The target is a rhodanese domain-containing protein from Bacteria candidate phyla: MTRFKTAAALIGFPVLTLFCGDVSTISPAKALEMIKNPATYLVDVRSVAEYYLVGHPVQAYNIPLTFWNETRQDFEPNENFVRDIKERFRTNDVLAFICRSGGRSRRAAEEALKAGFAEVYNVDEGFEGEKDENGLRTVGGWRNRGLPYTYEINRDLIYRGSKAGGDSR

The starting binder is a 117-residue nanobody (VHH): EVQLVESGGGLVQTGGSLRLSCTASGSSIRPYNLGWYRQVPGTQYELVAGIDVNGTTRYEDSVKGRFTISRDNAKNTLYLQMNSLKPEDTGMYYCAGVSDTEDYISWGQGTQVTVSS

Modelled complex:
Amino acid sequence: MTRFKTAAALIGFPVLTLFCGDVSTISPAKALEMIKNPATYLVDVRSVAEYYLVGHPVQAYNIPLTFWNETRQDFEPNENFVRDIKERFRTNDVLAFICRSGGRSRRAAEEALKAGFAEVYNVDEGFEGEKDENGLRTVGGWRNRGLPYTYEINRDLIYRGSKAGGDSR
Amino acid sequence: EVQLVESGGGLVQTGGSLRLSCTASGSSIRPYNLGWYRQVPGTQYELVAGIDVNGTTRYEDSVKGRFTISRDNAKNTLYLQMNSLKPEDTGMYYCAGVSDTEDYISWGQGTQVTVSS
């Protein structure tokens, strides 16, 4: 909700509702269908290590929303995330974001929407899905649903952003 | 959480061999997907070889047939046997792990491999 008027009396009440911060959510299967279209891309926003070691959806680009900071033993923001996606995509491209289980990718889609990408999606359930009662990731997700994924290193899809060759872990 | 320390790097002639070790402490490597990465300064990290929790291995094309990754969960150690080394194998080699059960990633500090002609 964005207010156009301030000050005193305020004449009337239209609060112009801008649709911002809200991101469309799609299933993994829908995301696979969508990336068959021209100018439509799947963007994996997990860390470089997750993309490589856990595997990733076929055709997914890796542009991390966060990096692992070994000293702090915690994730830290990719301060250049918006620049990184704009170096690879145009704002009229359709972007579907995926992460481990849906949280990071929702934030990534919100960032891209704010940056002027007109059509963005969060892939629900992520790549690995959620933990079951035994702590294993068996509940939903791209991989558990049997959708195509790979460990192949495709040099056209790996992270090539501003932190490439440095702290991109 | 697990802490990883690499060893076994050094200077070696073309055609030579080195064996890298990555010793873990703090907890077991058993639930970890593990790998070796290398970096030439100013370039991206490149996955050299990976081995998952089930022991399934994978290799970058340029090292297939020359390098062998292995894990010994009982010794809490990851290995990379590097044979028929070439100058393009020169770089800083890191081991890394992503836990299958926890939201945790671990990286080692790196060990230098230099292959001279």

The site on the target includes a helical patch (A49, E50, Y52, L53, V54) with R143 nearby, the strand residues W68, Q73 and F75, and loops carrying R100, K131, R137, Y151 and R169. The nanobody meets it with both CDR loops and framework. Numbering is sequential along each chain and follows no antibody scheme. All structures and binding changes here are computational predictions, not laboratory observations. Each variant is compared with its parent, the best design so far.

## D100S/I105M

If the D100S/I105M variant were built, would it bind better than the starting design? Most likely yes, by prediction, and it becomes the parent.

The binder's D100 sits near the target's E128, a repulsive pairing that serine removes while only grazing target R100. Also in CDR3, methionine keeps I105's packing against target W68 and F75, trades E50 for A49, and loses a backbone hydrogen bond to W68. Charge relief and a better hydrophobic fit are both plausible causes, but neither substitution is tested alone.

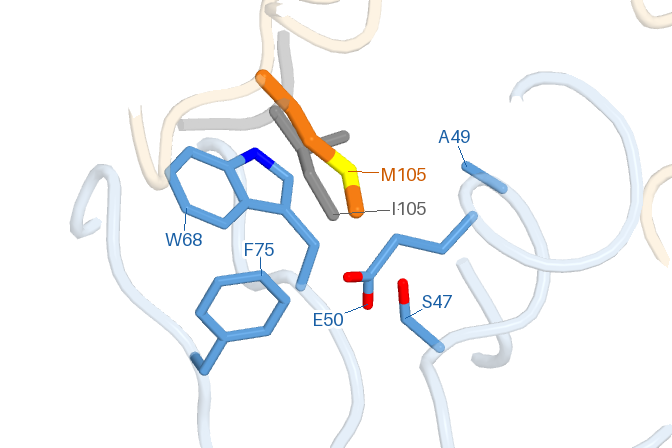
I105M beside target A49, E50, W68 and F75, with the old side chain gray, the new one orange and target residues blue. The close-ups each come from a single predicted structure, whose polar contacts are dashed; the discussion ignores those that don't recur across predictions.

## Y104R

Can Y104R be regarded as beneficial for engaging the target? No, it is predicted to be inconsequential, and the parent stays.

The CDR3 tyrosine rests against target W68 and Q73 and hydrogen-bonds to the latter. Arginine hardly reaches either, and binder Q44 also loses its packing with target A164. These contacts apparently contribute little.

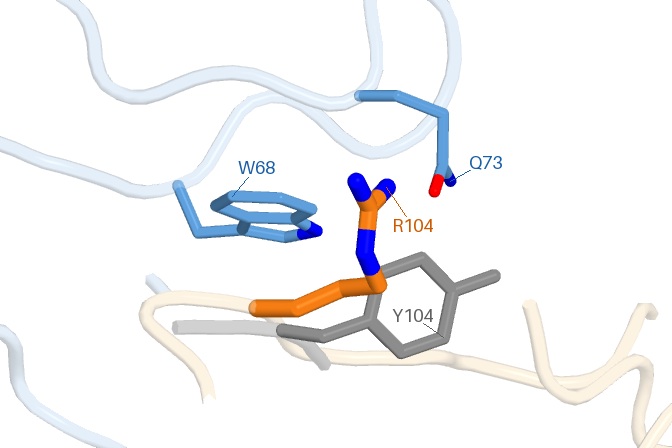
Y104R beside target W68 and Q73.

## A96R/T101V

Is the effect of A96R/T101V on affinity positive, negative or null? The predicted effect is strongly negative, and the pair is dropped.

In CDR3, A96 lightly touches target L53, and arginine adds only glancing contacts with A49, W68 and R169. T101 brushes target R100, K131, G135 and L136, whereas valine brushes only G135. Binder Q44 and Y104 also lose hydrogen bonds to the target. A long cation near target R169 may unsettle the interface, though the valine could share the blame.

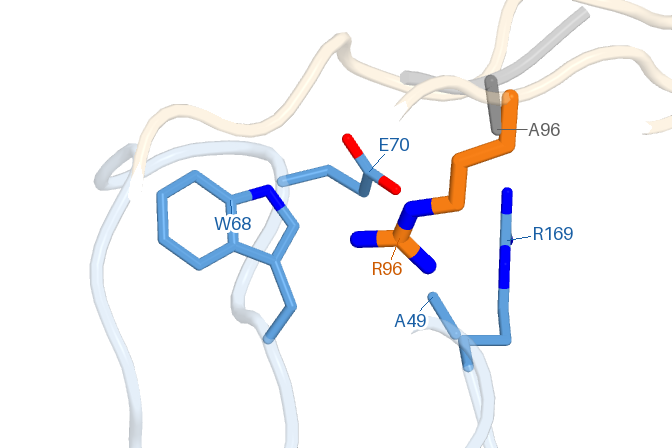
A96R beside target A49, W68, E70 and R169.

## R58N

Does R58N improve complementarity at the interface? Yes, predicted binding improves, and the substitution is carried forward.

This CDR2 arginine lies against target Y151 and hydrogen-bonds to the backbone of Y52. Asparagine keeps only the Y151 packing, so the contacts do not explain the gain. Perhaps a shorter, neutral side chain costs less to hold in place.

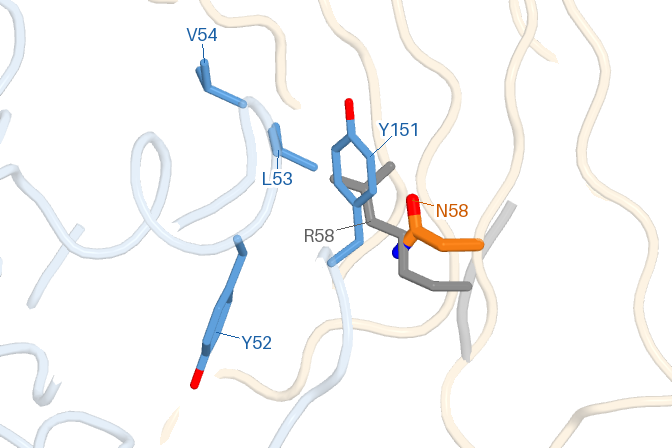
R58N beside target Y52, L53, V54 and Y151.

## V98I

Does the V98I variant gain or lose affinity? Neither; computed affinity is about the same, so valine stays.

In CDR3, V98 already covers A49, L53 and V54 on the target's helix. Isoleucine keeps these and also reaches E50. There seems to be room for another carbon, but little reward for placing it against a charged residue.

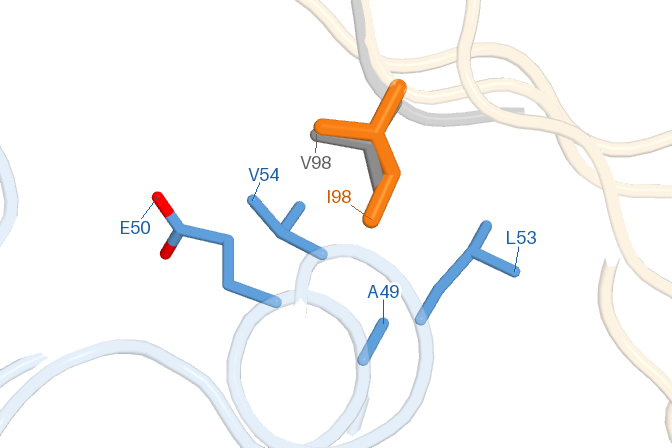
V98I beside target A49, E50, L53 and V54.

## N33D/Y104S

How does N33D/Y104S alter recognition of the target? Modelled recognition worsens, and the parent is kept.

In CDR1, aspartate exchanges N33's packing on target L53 for a salt bridge with R143. Serine at 104 gives up the contacts with target W68 and Q73, and binder V98 loses its packing on A49. Either substitution could be responsible, but a new salt bridge evidently does not guarantee a gain.

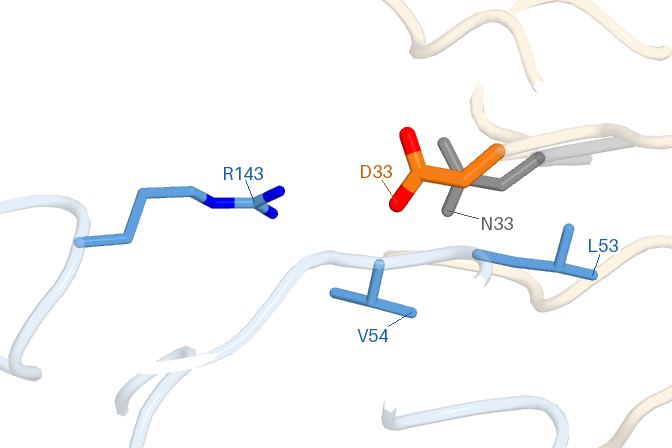
N33D beside target L53, V54 and R143.

## G35D/V98D

If the G35D/V98D variant were built, would it beat the parent? Probably not; it is predicted to fall far short and is discarded.

In the parent, G35 of CDR1 just reaches target L53, while V98 sits on A49, L53 and V54. The variant cannot be placed reliably on the target, so its contacts are unknown. Burying carboxylates against this nonpolar patch would probably strip away their water without compensation.

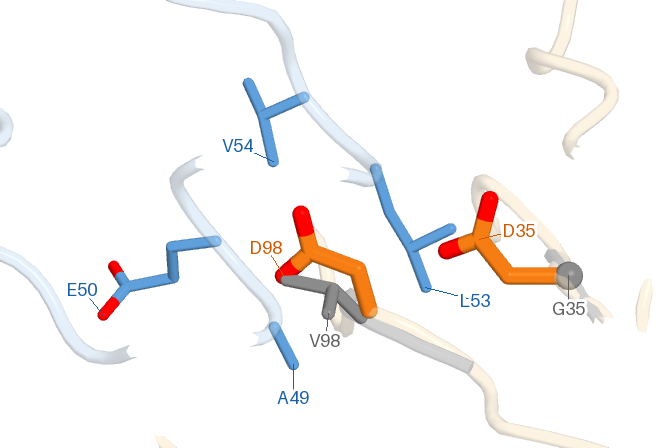
G35D/V98D laid onto the parent's pose, beside target A49, E50, L53 and V54.

## S99A

Can S99A be considered beneficial for binding? No, it is predicted to be detrimental, and serine is retained.

Both residues make the same backbone hydrogen bond to target R100, so the contacts leave the loss unexplained. The serine hydroxyl may help CDR3 hold its shape.

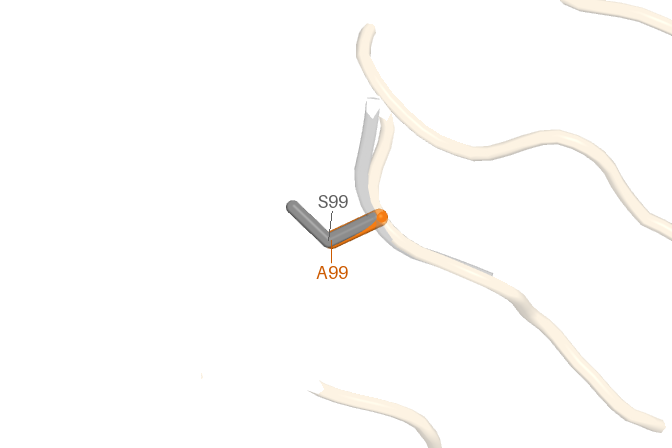
S99A, with no target residue close enough to be drawn.

## G35N

Is the effect of G35N on affinity positive, negative or null? It is computed to be strongly negative, so glycine stays.

Glycine makes only faint contact with target L53, yet replacing it leaves no dependable binding mode. Since asparagine is uncharged, the likely problem is space: a side chain here may crowd the target's helix or the binder's own residues.

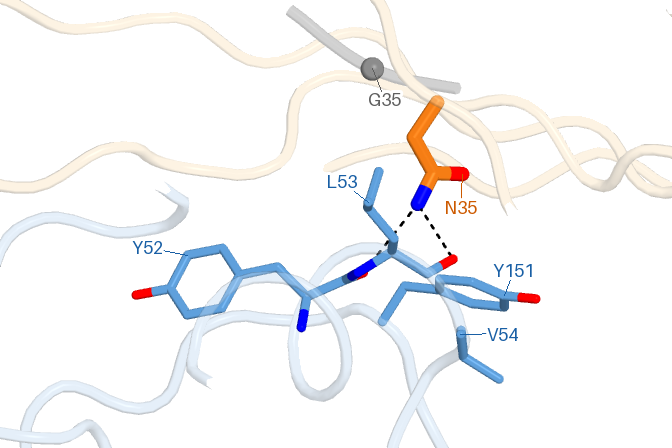
G35N beside target Y52, L53, V54 and Y151.

## Y104Q

Does Y104Q improve complementarity with the target? No, predicted binding is essentially unchanged, and the parent stands.

Glutamine only skims target W68 and Q73, losing the tyrosine's packing and hydrogen bond, while binder M105 gains contact with target E50. As with arginine here, the ring appears dispensable.

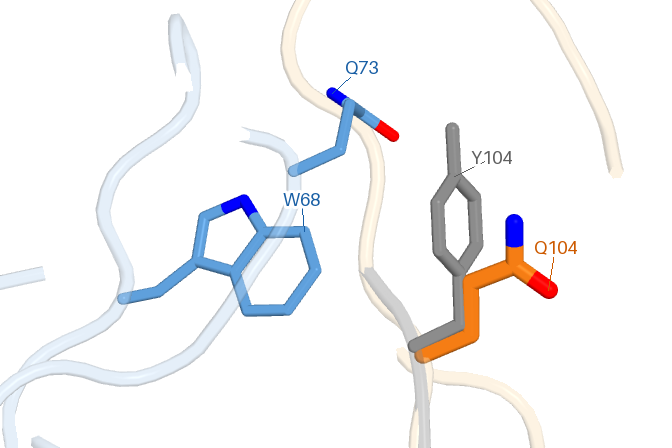
Y104Q beside target W68 and Q73.

## T101W/D103S

Does the T101W/D103S variant gain or lose affinity? It loses a great deal of predicted affinity and is set aside.

The parent's T101 makes a backbone hydrogen bond to target K131, and its D103 forms a salt bridge with target R100. The variant has no trustworthy bound arrangement. Added bulk, lost charge pairing or both could dislodge CDR3; this pair cannot separate them.

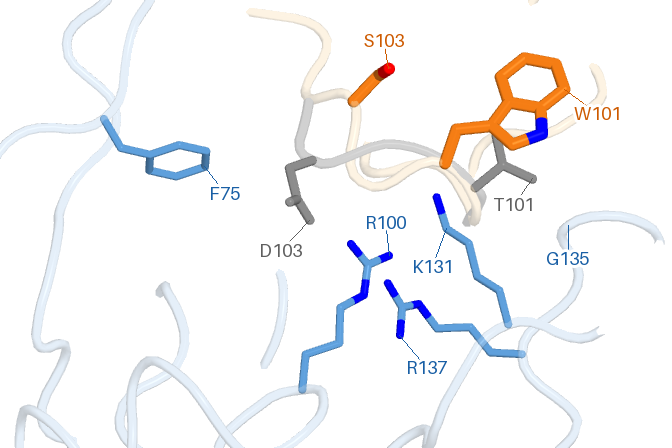
T101W/D103S beside target F75, R100, K131, G135 and R137.

## S100T

How does S100T alter recognition of the target? Modelled recognition is about the same, and serine remains.

Both side chains sit at the fringe of target R100 and R137. Threonine is also small, neutral and polar, and its extra methyl seems to find nothing useful to touch.

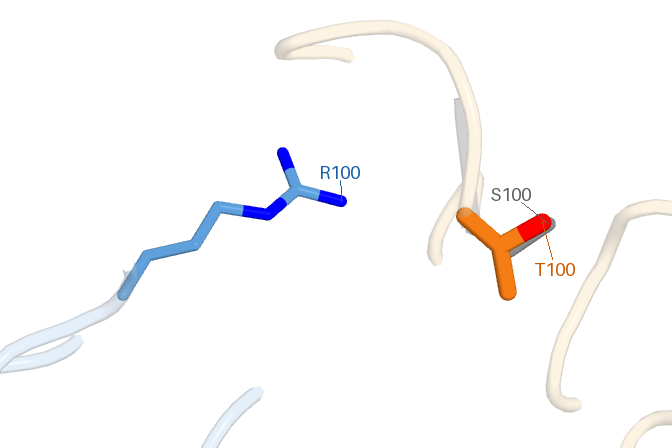
S100T beside target R100.

## T101W

If T101W were built alone, would it outdo the parent? Probably not; it is expected to bind far worse and is not kept.

Threonine lies close enough to target K131 for a backbone hydrogen bond, whereas tryptophan yields no convincing complex. The indole is probably too large for this spot beside the target's loop. This substitution suffices to account for the T101W/D103S result, leaving the cost of D103S unknown.

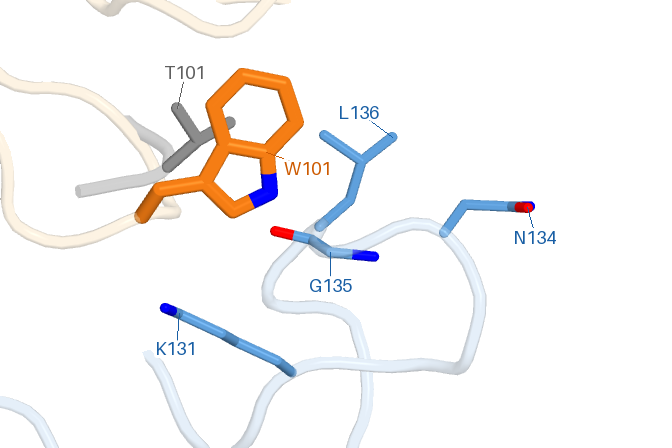
T101W beside target K131, N134, G135 and L136.

## N58E/A96I

Can N58E/A96I be regarded as beneficial? No, it is detrimental to predicted binding, and neither substitution is adopted.

Glutamate still rests on target Y151, and isoleucine turns A96's light touch on L53 into real packing. However, binder Q44 loses its hydrogen bond to the backbone of target Y159, and binder M105 loses its packing on A49. Bulk at 96 may shift neighbouring contacts, although the new charge at 58 could also matter.

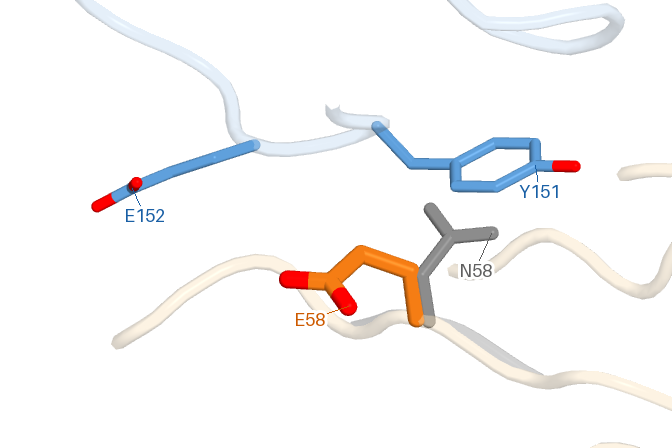
N58E beside target Y151 and E152.

## N58G/S100Y

Is the effect of N58G/S100Y on affinity positive, negative or null? The prediction is strongly negative, and the parent is unchanged.

Glycine removes the side chain that meets target Y151, and tyrosine puts a large ring where serine brushes target R100 and R137. The variant's placement is too uncertain to show contacts. Lost packing and crowding are both possible explanations.

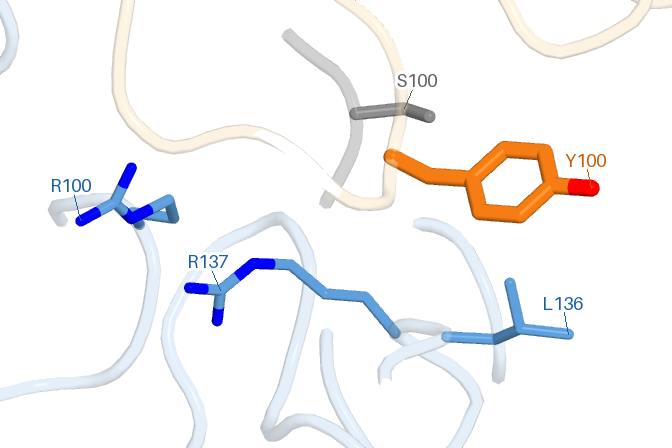
S100Y beside target R100, L136 and R137.

## N58M/M105D

Does N58M/M105D improve complementarity at the interface? No, computed binding worsens, and the pair is left behind.

Methionine at 58 preserves contact with target Y151. Aspartate at 105 still meets target W68 and F75 and gains a hydrogen bond to S47, but loses A49. Binder E60 also loses its packing on target I153. A charge against aromatic rings is a plausible cause, though it is not isolated.

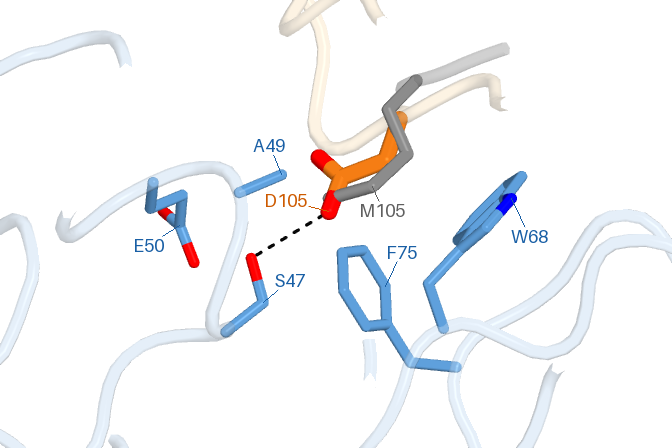
M105D beside target S47, A49, W68 and F75.

## N33Y

Does the N33Y variant gain or lose affinity? It gains predicted affinity and becomes the parent.

Asparagine packs only against target L53, while tyrosine covers L53 and V54 and hydrogen-bonds to R143. Its ring seems suited to the nonpolar helix face, and its hydroxyl to the polar edge. Elsewhere, binder S100 gains a backbone hydrogen bond to target R137, while binder Q44 loses its bond to Y159 and binder E60 its packing on I153.

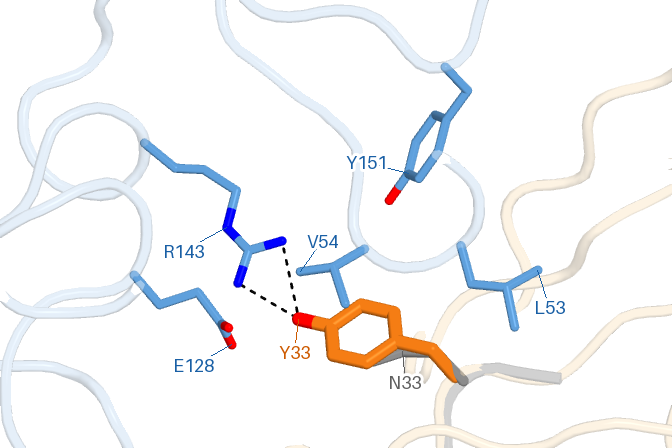
N33Y beside target L53, V54 and R143.

## Y33F/E102G

How does Y33F/E102G alter recognition of the target? Predicted recognition worsens sharply, and the parent is retained.

Phenylalanine lacks the hydroxyl for bonding to target R143. In CDR3, E102 forms a salt bridge with target K131 and a backbone hydrogen bond to target R100; glycine removes the charge and may loosen the loop. No reliable complex emerges, and the loss cannot be assigned to either substitution.

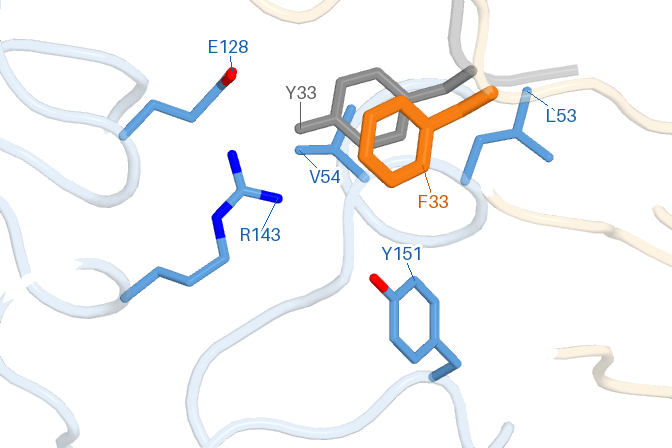
Y33F beside target L53, V54 and R143.

## The resulting design

The best design carries N33Y/R58N/D100S/I105M. Its interface is modelled with confidence, and it is predicted to bind far better than the start.

Its sequence is: EVQLVESGGGLVQTGGSLRLSCTASGSSIRPYYLGWYRQVPGTQYELVAGIDVNGTTNYEDSVKGRFTISRDNAKNTLYLQMNSLKPEDTGMYYCAGVSSTEDYMSWGQGTQVTVSS

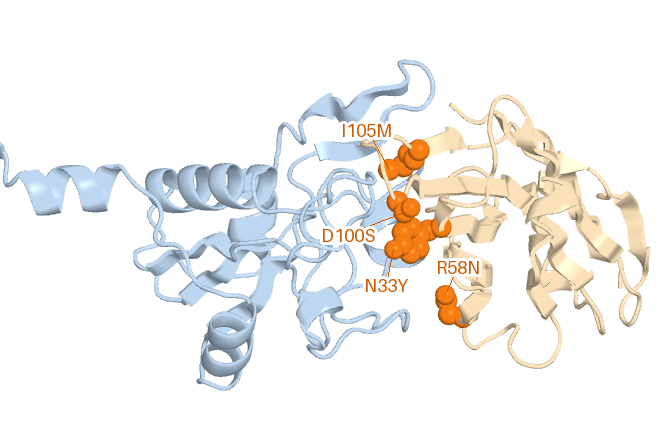
The final complex, with the target pale blue, the binder pale orange and side chains that differ from the start as orange spheres.

## What this target wants

The predictions favor nonpolar cover for the target's A49, L53 and V54: valine or isoleucine at binder position 98, and tyrosine at 33, which also reaches target R143. Methionine at 105 fits against target W68 and F75, though its benefit is seen only together with D100S. Framework residues Y37, Q44, Y45, L47 and W107 extend the interface but are untested.

Facing the target's basic loops, the favored CDR3 has serine at 99, a small neutral residue at 100 and threonine at 101. Its acidic E102 and D103 pair with target K131 and R100, although neither is changed alone. In CDR2, asparagine is preferred to arginine at 58, beside target Y151. Binder position 104 is more permissive, accepting tyrosine, arginine or glutamine.

The predictions argue against replacing the binder's G35, removing the hydroxyl at 99 or placing tryptophan at 101. Paired substitutions suggest, less firmly, avoiding bulk at 96 and 100 and carboxylates at the hydrophobic positions 98 and 105.